Designing a minibinder against a DUF3168 domain-containing protein

This site on the target, a DUF3168 domain-containing protein, poses a problem of mixed chemistry. Aromatic rings and leucines lie among charged side chains and exposed backbone groups, so a binder has to cover greasy surface while offering partners to the polar atoms it takes out of water. The binder here is a 94-residue miniprotein. All structures and outcomes below are computed, not measured, and real binding may differ.

Target sequence: MAVEDDIRRVAAPFVDDRVFPDEAPADTPLPYVTYQQIGGRPFTFLDGLPDKRNGRFQFNLWAETRDEASGLMRALADALELDAVLQATPLGELAGRSEPITKLRGAQQDFSIWFAR

Starting binder sequence: SNYFFKVNGGEELTAAEILAELLKAQKKKEEAGEASAADSRAFNRALNYLVDALERLEEGVDEEEAEALMKKRFAEMAEVAKKQLGLELELIEH

Modelled complex:
Amino acid sequence: MAVEDDIRRVAAPFVDDRVFPDEAPADTPLPYVTYQQIGGRPFTFLDGLPDKRNGRFQFNLWAETRDEASGLMRALADALELDAVLQATPLGELAGRSEPITKLRGAQQDFSIWFAR
Amino acid sequence: SNYFFKVNGGEELTAAEILAELLKAQKKKEEAGEASAADSRAFNRALNYLVDALERLEEGVDEEEAEALMKKRFAEMAEVAKKQLGLELELIEH
Repeated sequence: MAVEDDIRRVAAPFVDDRVFPDEAPADTPLPYVTYQQIGGRPFTFLDGLPDKRNGRFQFNLWAETRDEASGLMRALADALELDAVLQATPLGELAGRSEPITKLRGAQQDFSIWFAR
Repeated sequence: SNYFFKVNGGEELTAAEILAELLKAQKKKEEAGEASAADSRAFNRALNYLVDALERLEEGVDEEEAEALMKKRFAEMAEVAKKQLGLELELIEH
């Protein structure tokens, strides 16, 4: 809930507010970005700490060209890392994606993020 | 191979327990106004890399590589914890 709001806040400027959990609606204009939590385990802390979770979030940014998708994804990744609330950590390398049927060009990057339950 | 952790020579902790201790110590420092933004970012980066390495080890794929990565990320986290929090971390292998 709260992490989704922060992700939207940081990502929206790069994709004209087209930020979606999991999947974008059909016929969404380019560019847009989707994100989903693909991993992470809840850590149960006893007392003395806020209830926090770590999650691995996979971002897929889609654009008309590979260069646009990669460029926007790099800018988004920098913004996610530098954001004082999210402080995301990129995991692995940015990976290019293609969708042959739809002709979409994408860039994928995973991040480690701590957030409140 | 089972891994446990210690803070300042104390009791053996699980991965979840040492992560909680690190978060608690960092929160206390931040609430006291004693952590710069750069220090908080460095702590968070080291912590997130360690969490990633621990998750890879739990998955059990490529165990030798996962163990090497976890030991590397733990050493990096230990350096940050010593410099920024004054904590001595140890990795215990059973």

At the start, the binder's first helix lies against target Phe43, Phe45, Leu49 and Trp114, while its second helix reaches target Arg56, Glu81, Thr89 and Trp114, among others. Every mutation is in the binder, and each variant is compared with the parent sequence, meaning the best design up to that point.

Aspartate 52 to glutamate, with glutamate 59 to isoleucine, sends computed binding sharply up. Glu52 keeps the salt bridge to target Arg56 and the contact with target Leu91, using a longer side chain. Ile59 rests on target Phe43, whereas the glutamate had no steady partner. Binder Ala15 and Ala16 also engage target Phe45, the latter through a backbone hydrogen bond. The added nonpolar contact plausibly helps, though the two mutations cannot be credited separately. This variant becomes the parent sequence.

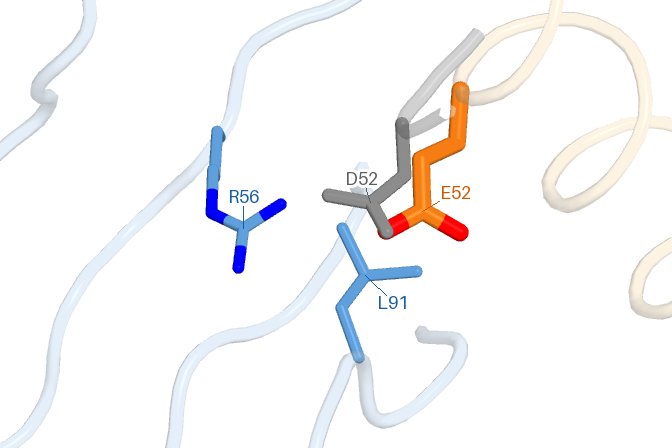
Aspartate 52 to glutamate beside target Arg56 and Leu91, with the old side chain in gray, the new one in orange and target residues in blue. These views use one predicted model apiece and draw its polar contacts as dashes; only those that persist from model to model count as bonds in the text.

With glutamate 34 to lysine and arginine 56 to glutamate, the modelled interface deteriorates. Neither position has a steady target contact before or after, so direct contacts do not explain the result. Elsewhere, binder Glu58 loses a hydrogen bond to the backbone of target Phe45. Both charge reversals are discarded.

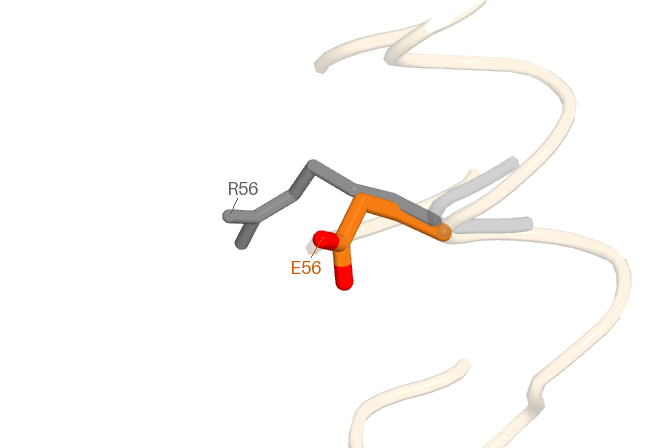
Arginine 56 to glutamate in the binder, with no target residue near enough to draw.

Glutamate 58 to methionine plus isoleucine 59 to leucine gives a variant that is less likely to bind, by the model. In the parent sequence, Glu58 hydrogen bonds to the side chain of target Thr44 and the backbone of target Thr44 and Phe45. Methionine still touches target Phe43 but makes none of these bonds, and Leu59 loses the contact that isoleucine had with that ring. The parent sequence stays.

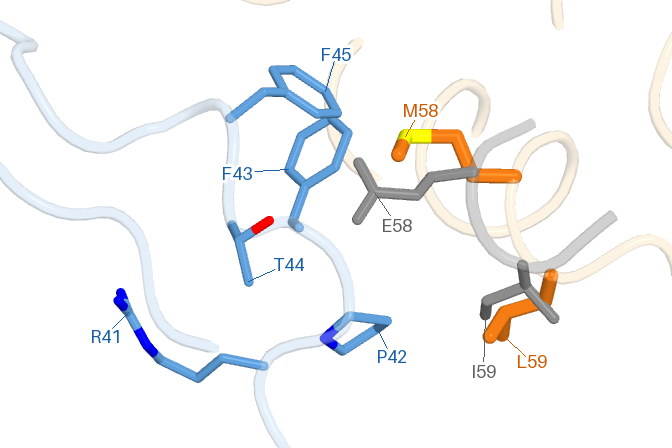
Glutamate 58 to methionine and isoleucine 59 to leucine near target Phe43, Thr44 and Phe45.

Asparagine 48 to tyrosine and glutamate 55 to valine bring computed binding far down. Asn48 hydrogen bonds to target Thr89, Trp114 and the backbone of Ser112, while Glu55 lies against target Phe43 and Phe45. The variant cannot be placed reliably on the target and is dropped. A bulky phenol probably cannot replace a small amide among those polar groups, although the valine may also contribute.

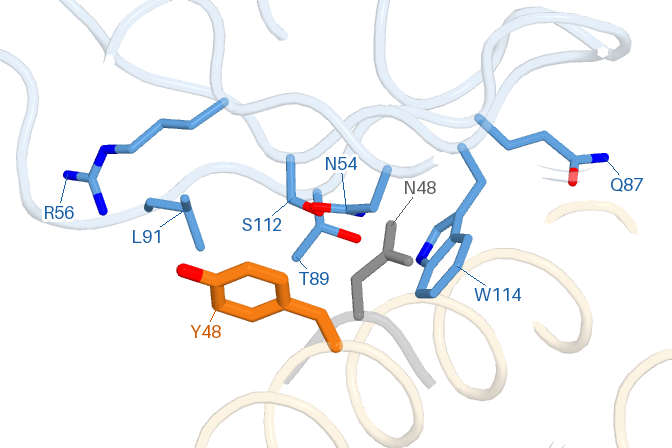
Asparagine 48 to tyrosine among target residues including Thr89, Ser112 and Trp114.

After glutamate 30 to aspartate and leucine 47 to phenylalanine, the modelled interface deteriorates severely. In the parent sequence, which is retained, Glu30 only grazes target Gln87 and Leu47 sits against target Trp114. No dependable arrangement emerges for the variant, so crowding between the new ring and that tryptophan is only a possible cause.

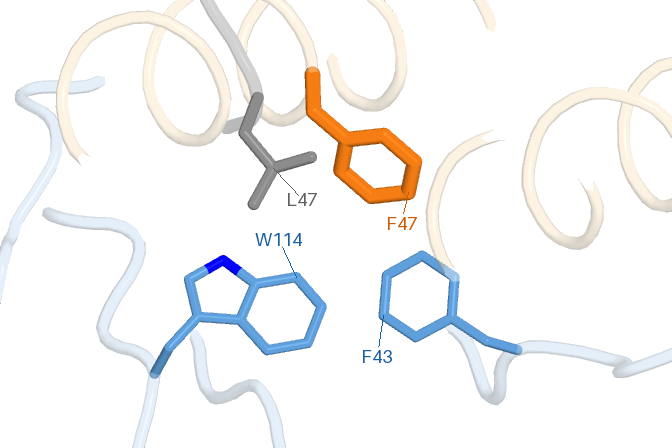
Leucine 47 to phenylalanine with target Phe43 and Trp114.

Leucine 47 to lysine, paired with leucine 54 to asparagine, makes binding much less likely, by the model. These leucines cover target Trp114 and Phe45, respectively, and the variant has no well-defined position on the target. Charged or polar groups are presumably poor substitutes for hydrocarbon against these rings. Neither mutation is kept.

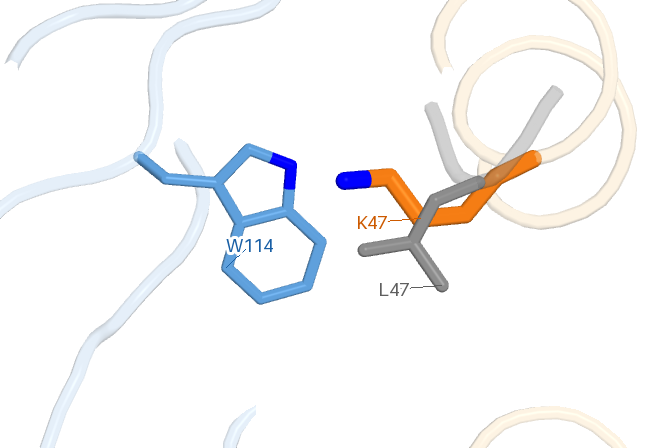
Leucine 47 to lysine beside target Trp114.

When glutamate 58 to methionine is combined with isoleucine 59 to valine, computed binding goes down. Met58 touches target Phe45 but lacks the glutamate's hydrogen bonds, and the shorter Val59 has no steady contact with target Phe43. Binder Ala15 and Ala16 also lose their hold on target Phe45. The parent sequence is unchanged.

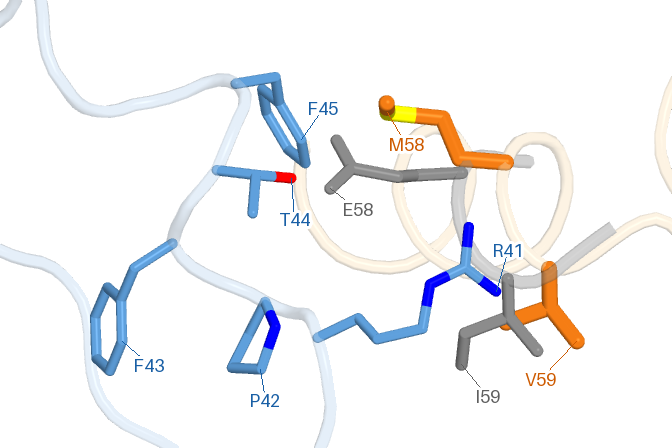
Glutamate 58 to methionine and isoleucine 59 to valine near target Phe43, Thr44 and Phe45.

Asparagine 44 to tyrosine with leucine 54 to valine causes a large deterioration in the modelled interface. Asn44 hydrogen bonds to the backbone of target Gln87, and Leu54 leans on target Phe45. Tyrosine may be too large for the first role and valine too short for the second, but the predicted complex is too uncertain to tell. The variant is set aside.

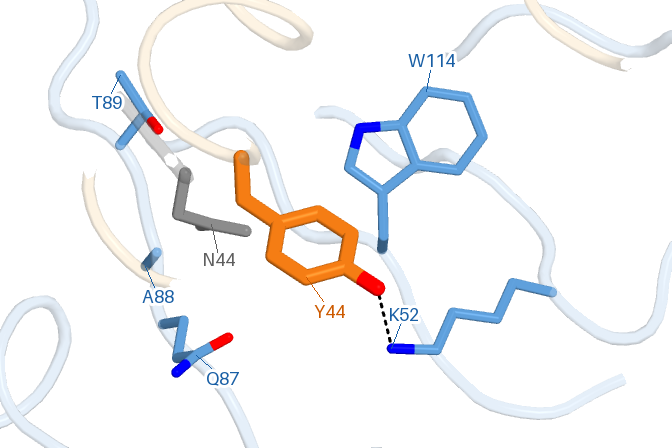
Asparagine 44 to tyrosine near target Gln87, Thr89 and Trp114.

With glutamate 55 to lysine and histidine 94 to glutamine, the modelled interface improves. Lys55 keeps the contacts with target Phe43 and Phe45 and adds a hydrogen bond to target Asn54. Lysine seems suited to this spot, offering a hydrocarbon stem to the rings and an amine to the amide. Position 94 has no steady target contact in either form, which makes Lys55 the likelier cause without proving it. Binder Glu30 also gains a hydrogen bond to target Gln87, and binder Asn44 and Arg45 engage target Thr89. Both mutations enter the parent sequence.

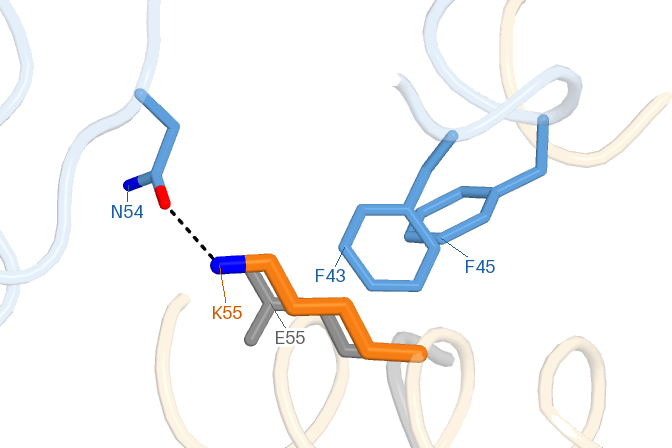
Glutamate 55 to lysine with target Phe43, Phe45 and Asn54.

Alanine 20 to tyrosine and arginine 41 to histidine lower computed binding. Tyr20 lies against target Leu49, which alanine only brushed, and His41 touches target Leu82 while keeping the arginine's contact with target Glu81. These added contacts do not account for the decline, and the variant is not carried forward.

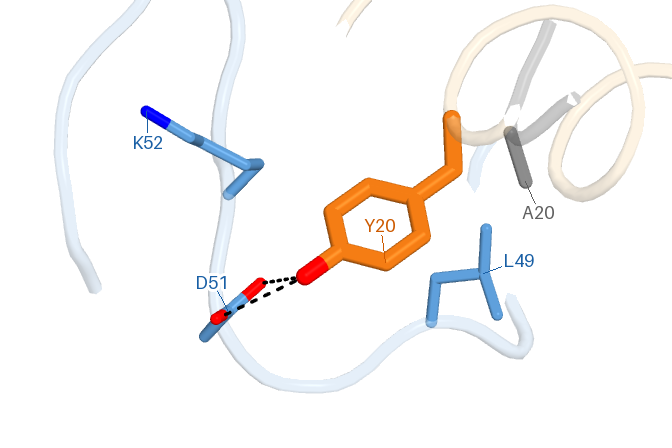
Alanine 20 to tyrosine near target Leu49, Asp51 and Lys52.

A variant carrying asparagine 44 to phenylalanine and glutamate 58 to glycine is far less likely to bind, by the model. Phe44 trades a hydrogen bond with target Thr89 for contact with target Gln87 and Trp114. Gly58 loses all of the glutamate's interactions, which in this parent sequence include a salt bridge to target Arg41. Glycine may also loosen the helix. Both mutations are discarded.

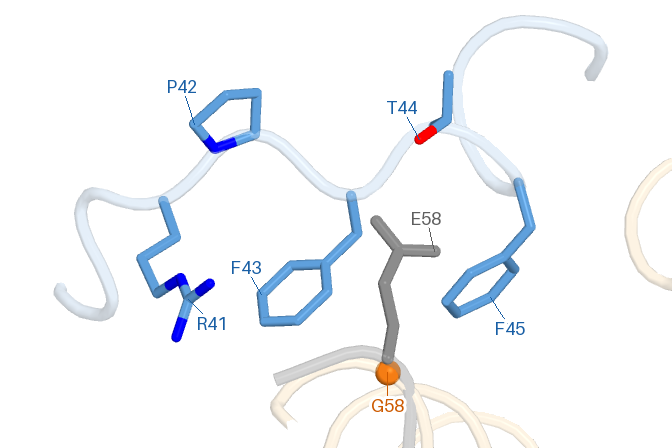
Glutamate 58 to glycine beside the target stretch from Arg41 to Phe45.

Following leucine 47 to isoleucine and glutamate 58 to tryptophan, computed binding falls. Ile47, which branches closer to the backbone, loses the contact with target Trp114. Trp58 meets target Phe43 and Phe45 but gives up the salt bridge and hydrogen bonds. Aromatic contact apparently does not repay the combined losses, and the parent sequence stands.

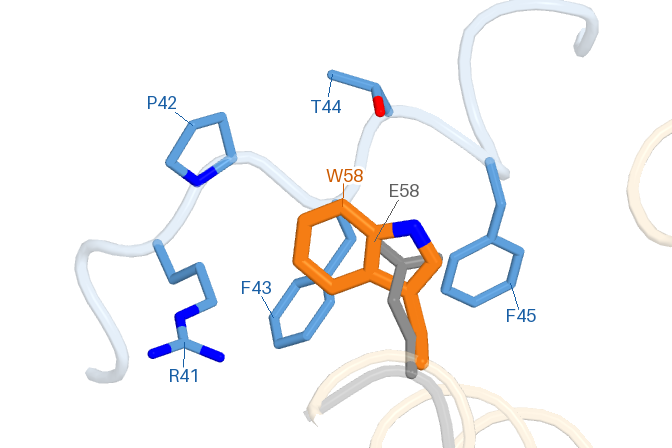
Glutamate 58 to tryptophan with target Arg41, Phe43, Thr44 and Phe45.

On changing glutamate 30 to glutamine and lysine 55 to arginine, the modelled interface deteriorates. Gln30 loses the hydrogen bond to target Gln87. Arg55 still lies against target Phe43 and Phe45 but no longer bonds to target Asn54, suggesting that positive charge alone does not reproduce the lysine's fit. Either loss could matter, and neither mutation is kept.

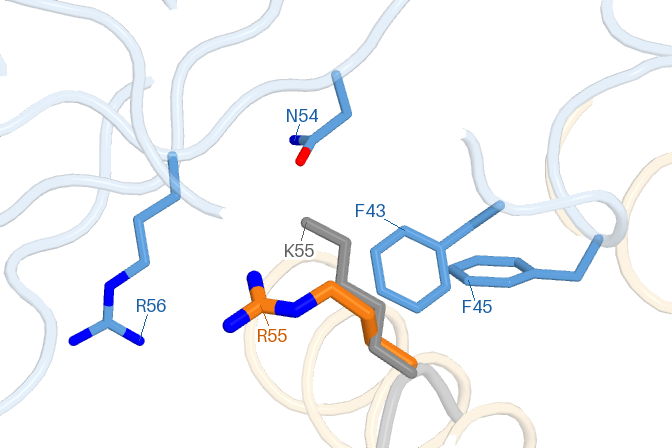
Lysine 55 to arginine among target Phe43, Phe45, Asn54 and Arg56.

Arginine 41 to methionine together with glutamate 58 to tyrosine drives computed binding steeply down. The binder sits differently on the target. Met41 lacks the arginine's contact with target Glu81, and Tyr58 only skims target Leu82, having left the glutamate's partners behind. The original charged residues may help set the binder's orientation, and they remain in the parent sequence.

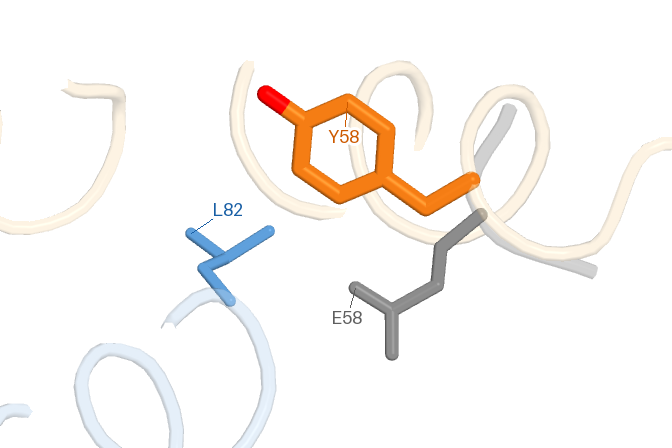
Glutamate 58 to tyrosine near target Leu82, with the old binder laid onto the new pose.

Valine 51 to isoleucine and lysine 55 to tyrosine leave the design much less likely to bind, by the model. Val51 touches both target Phe45 and Trp114, and Lys55 lies one helical turn away, bonded to target Asn54. Extra bulk at these neighbouring positions may crowd the target's rings, but there is no trustworthy complex in which to check. The variant is dropped.

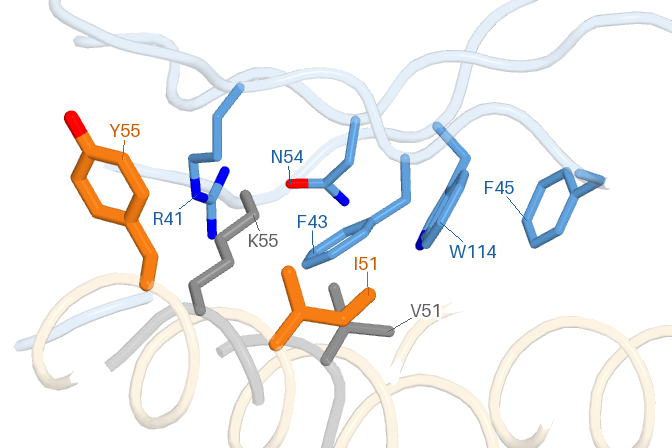
Valine 51 to isoleucine and lysine 55 to tyrosine near target Phe43, Phe45, Asn54 and Trp114.

With lysine 24 to glutamate and alanine 78 to serine, computed binding goes up. Neither position, in the first and third helices respectively, contacts the target steadily before or after. Binder Ala16 regains a contact with target Leu46, but the contacts otherwise leave the gain unexplained. This variant becomes the parent sequence.

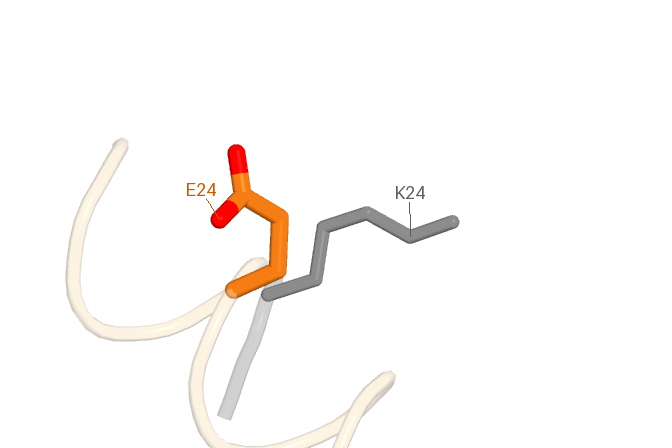
Lysine 24 to glutamate, with no target residue close enough to show.

Alanine 15 to leucine plus glutamate 58 to glutamine makes the modelled interface deteriorate greatly. Leu15 touches target Phe45, as alanine did. Gln58 keeps only the contact with target Phe43, losing the salt bridge and hydrogen bonds, and binder Ala16 loses its backbone bond to target Phe45. Since glutamine is about the size of glutamate, the carboxylate itself seems important, although the larger Leu15 could also displace this region. The parent sequence is retained.

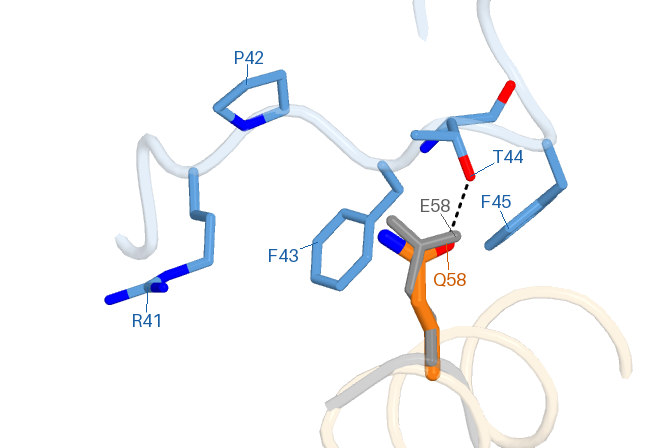
Glutamate 58 to glutamine beside target Arg41, Phe43, Thr44 and Phe45.

For alanine 20 to isoleucine with serine 40 to histidine, computed binding goes far down. Ala20 and Ser40 make only glancing contact with target Leu49 and Gln87, respectively, and the variant finds no reliable placement. There may be little room for these larger side chains, though the contacts cannot establish that. Neither is kept.

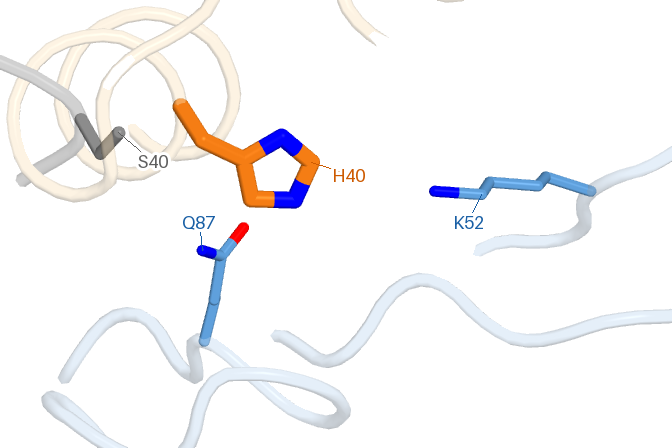
Serine 40 to histidine near target Lys52 and Gln87.

The best design overall combines aspartate 52 to glutamate, glutamate 59 to isoleucine, glutamate 55 to lysine, histidine 94 to glutamine, lysine 24 to glutamate and alanine 78 to serine. Its interface is predicted with confidence, and its computed binding is far above that of the start.

Final binder sequence: SNYFFKVNGGEELTAAEILAELLEAQKKKEEAGEASAADSRAFNRALNYLVEALKRLEIGVDEEEAEALMKKRFAEMSEVAKKQLGLELELIEQ

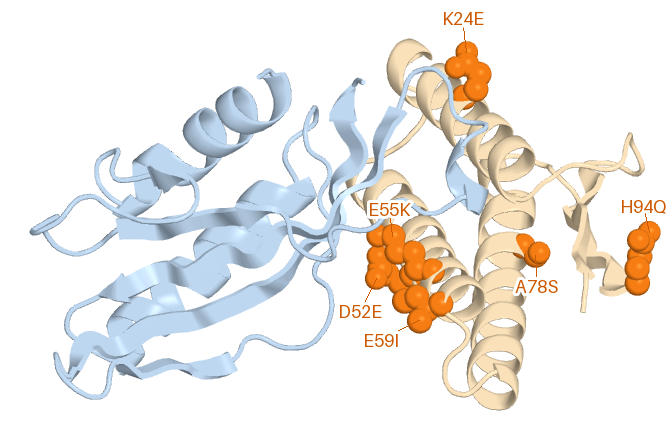
The whole final complex, with the target in pale blue, the binder in pale orange and side chains that differ from the start as orange spheres.

Against this target, the predictions favor modest aliphatic side chains over the aromatic rings: binder Leu23, Leu47 and Val51 on target Trp114, binder Ala15, Leu19, Val51 and Leu54 on target Phe45, and binder Ile59 on target Phe43. Around these they favor closely matched polar groups. Binder Glu58 is the best-supported example, pairing with target Arg41 and hydrogen bonding to target Thr44 and Phe45, and every variant that replaces it fares worse. Binder Asn48 supplies a small amide for target Thr89 and Trp114, and binder Lys55 an amine for target Asn54. Binder Glu52 and Arg45 complement the charges of target Arg56 and Glu81, while binder Glu30 and Asn44 bond to target Gln87 and Thr89.

Because the mutations come in pairs, rules for single positions remain inferences. With that limit, the predictions favor keeping the carboxylate at binder position 58 and the leucines at 47 and 54, and avoiding aromatic replacements at 44, 48 and 55 or extra bulk at 20, 40 and 51.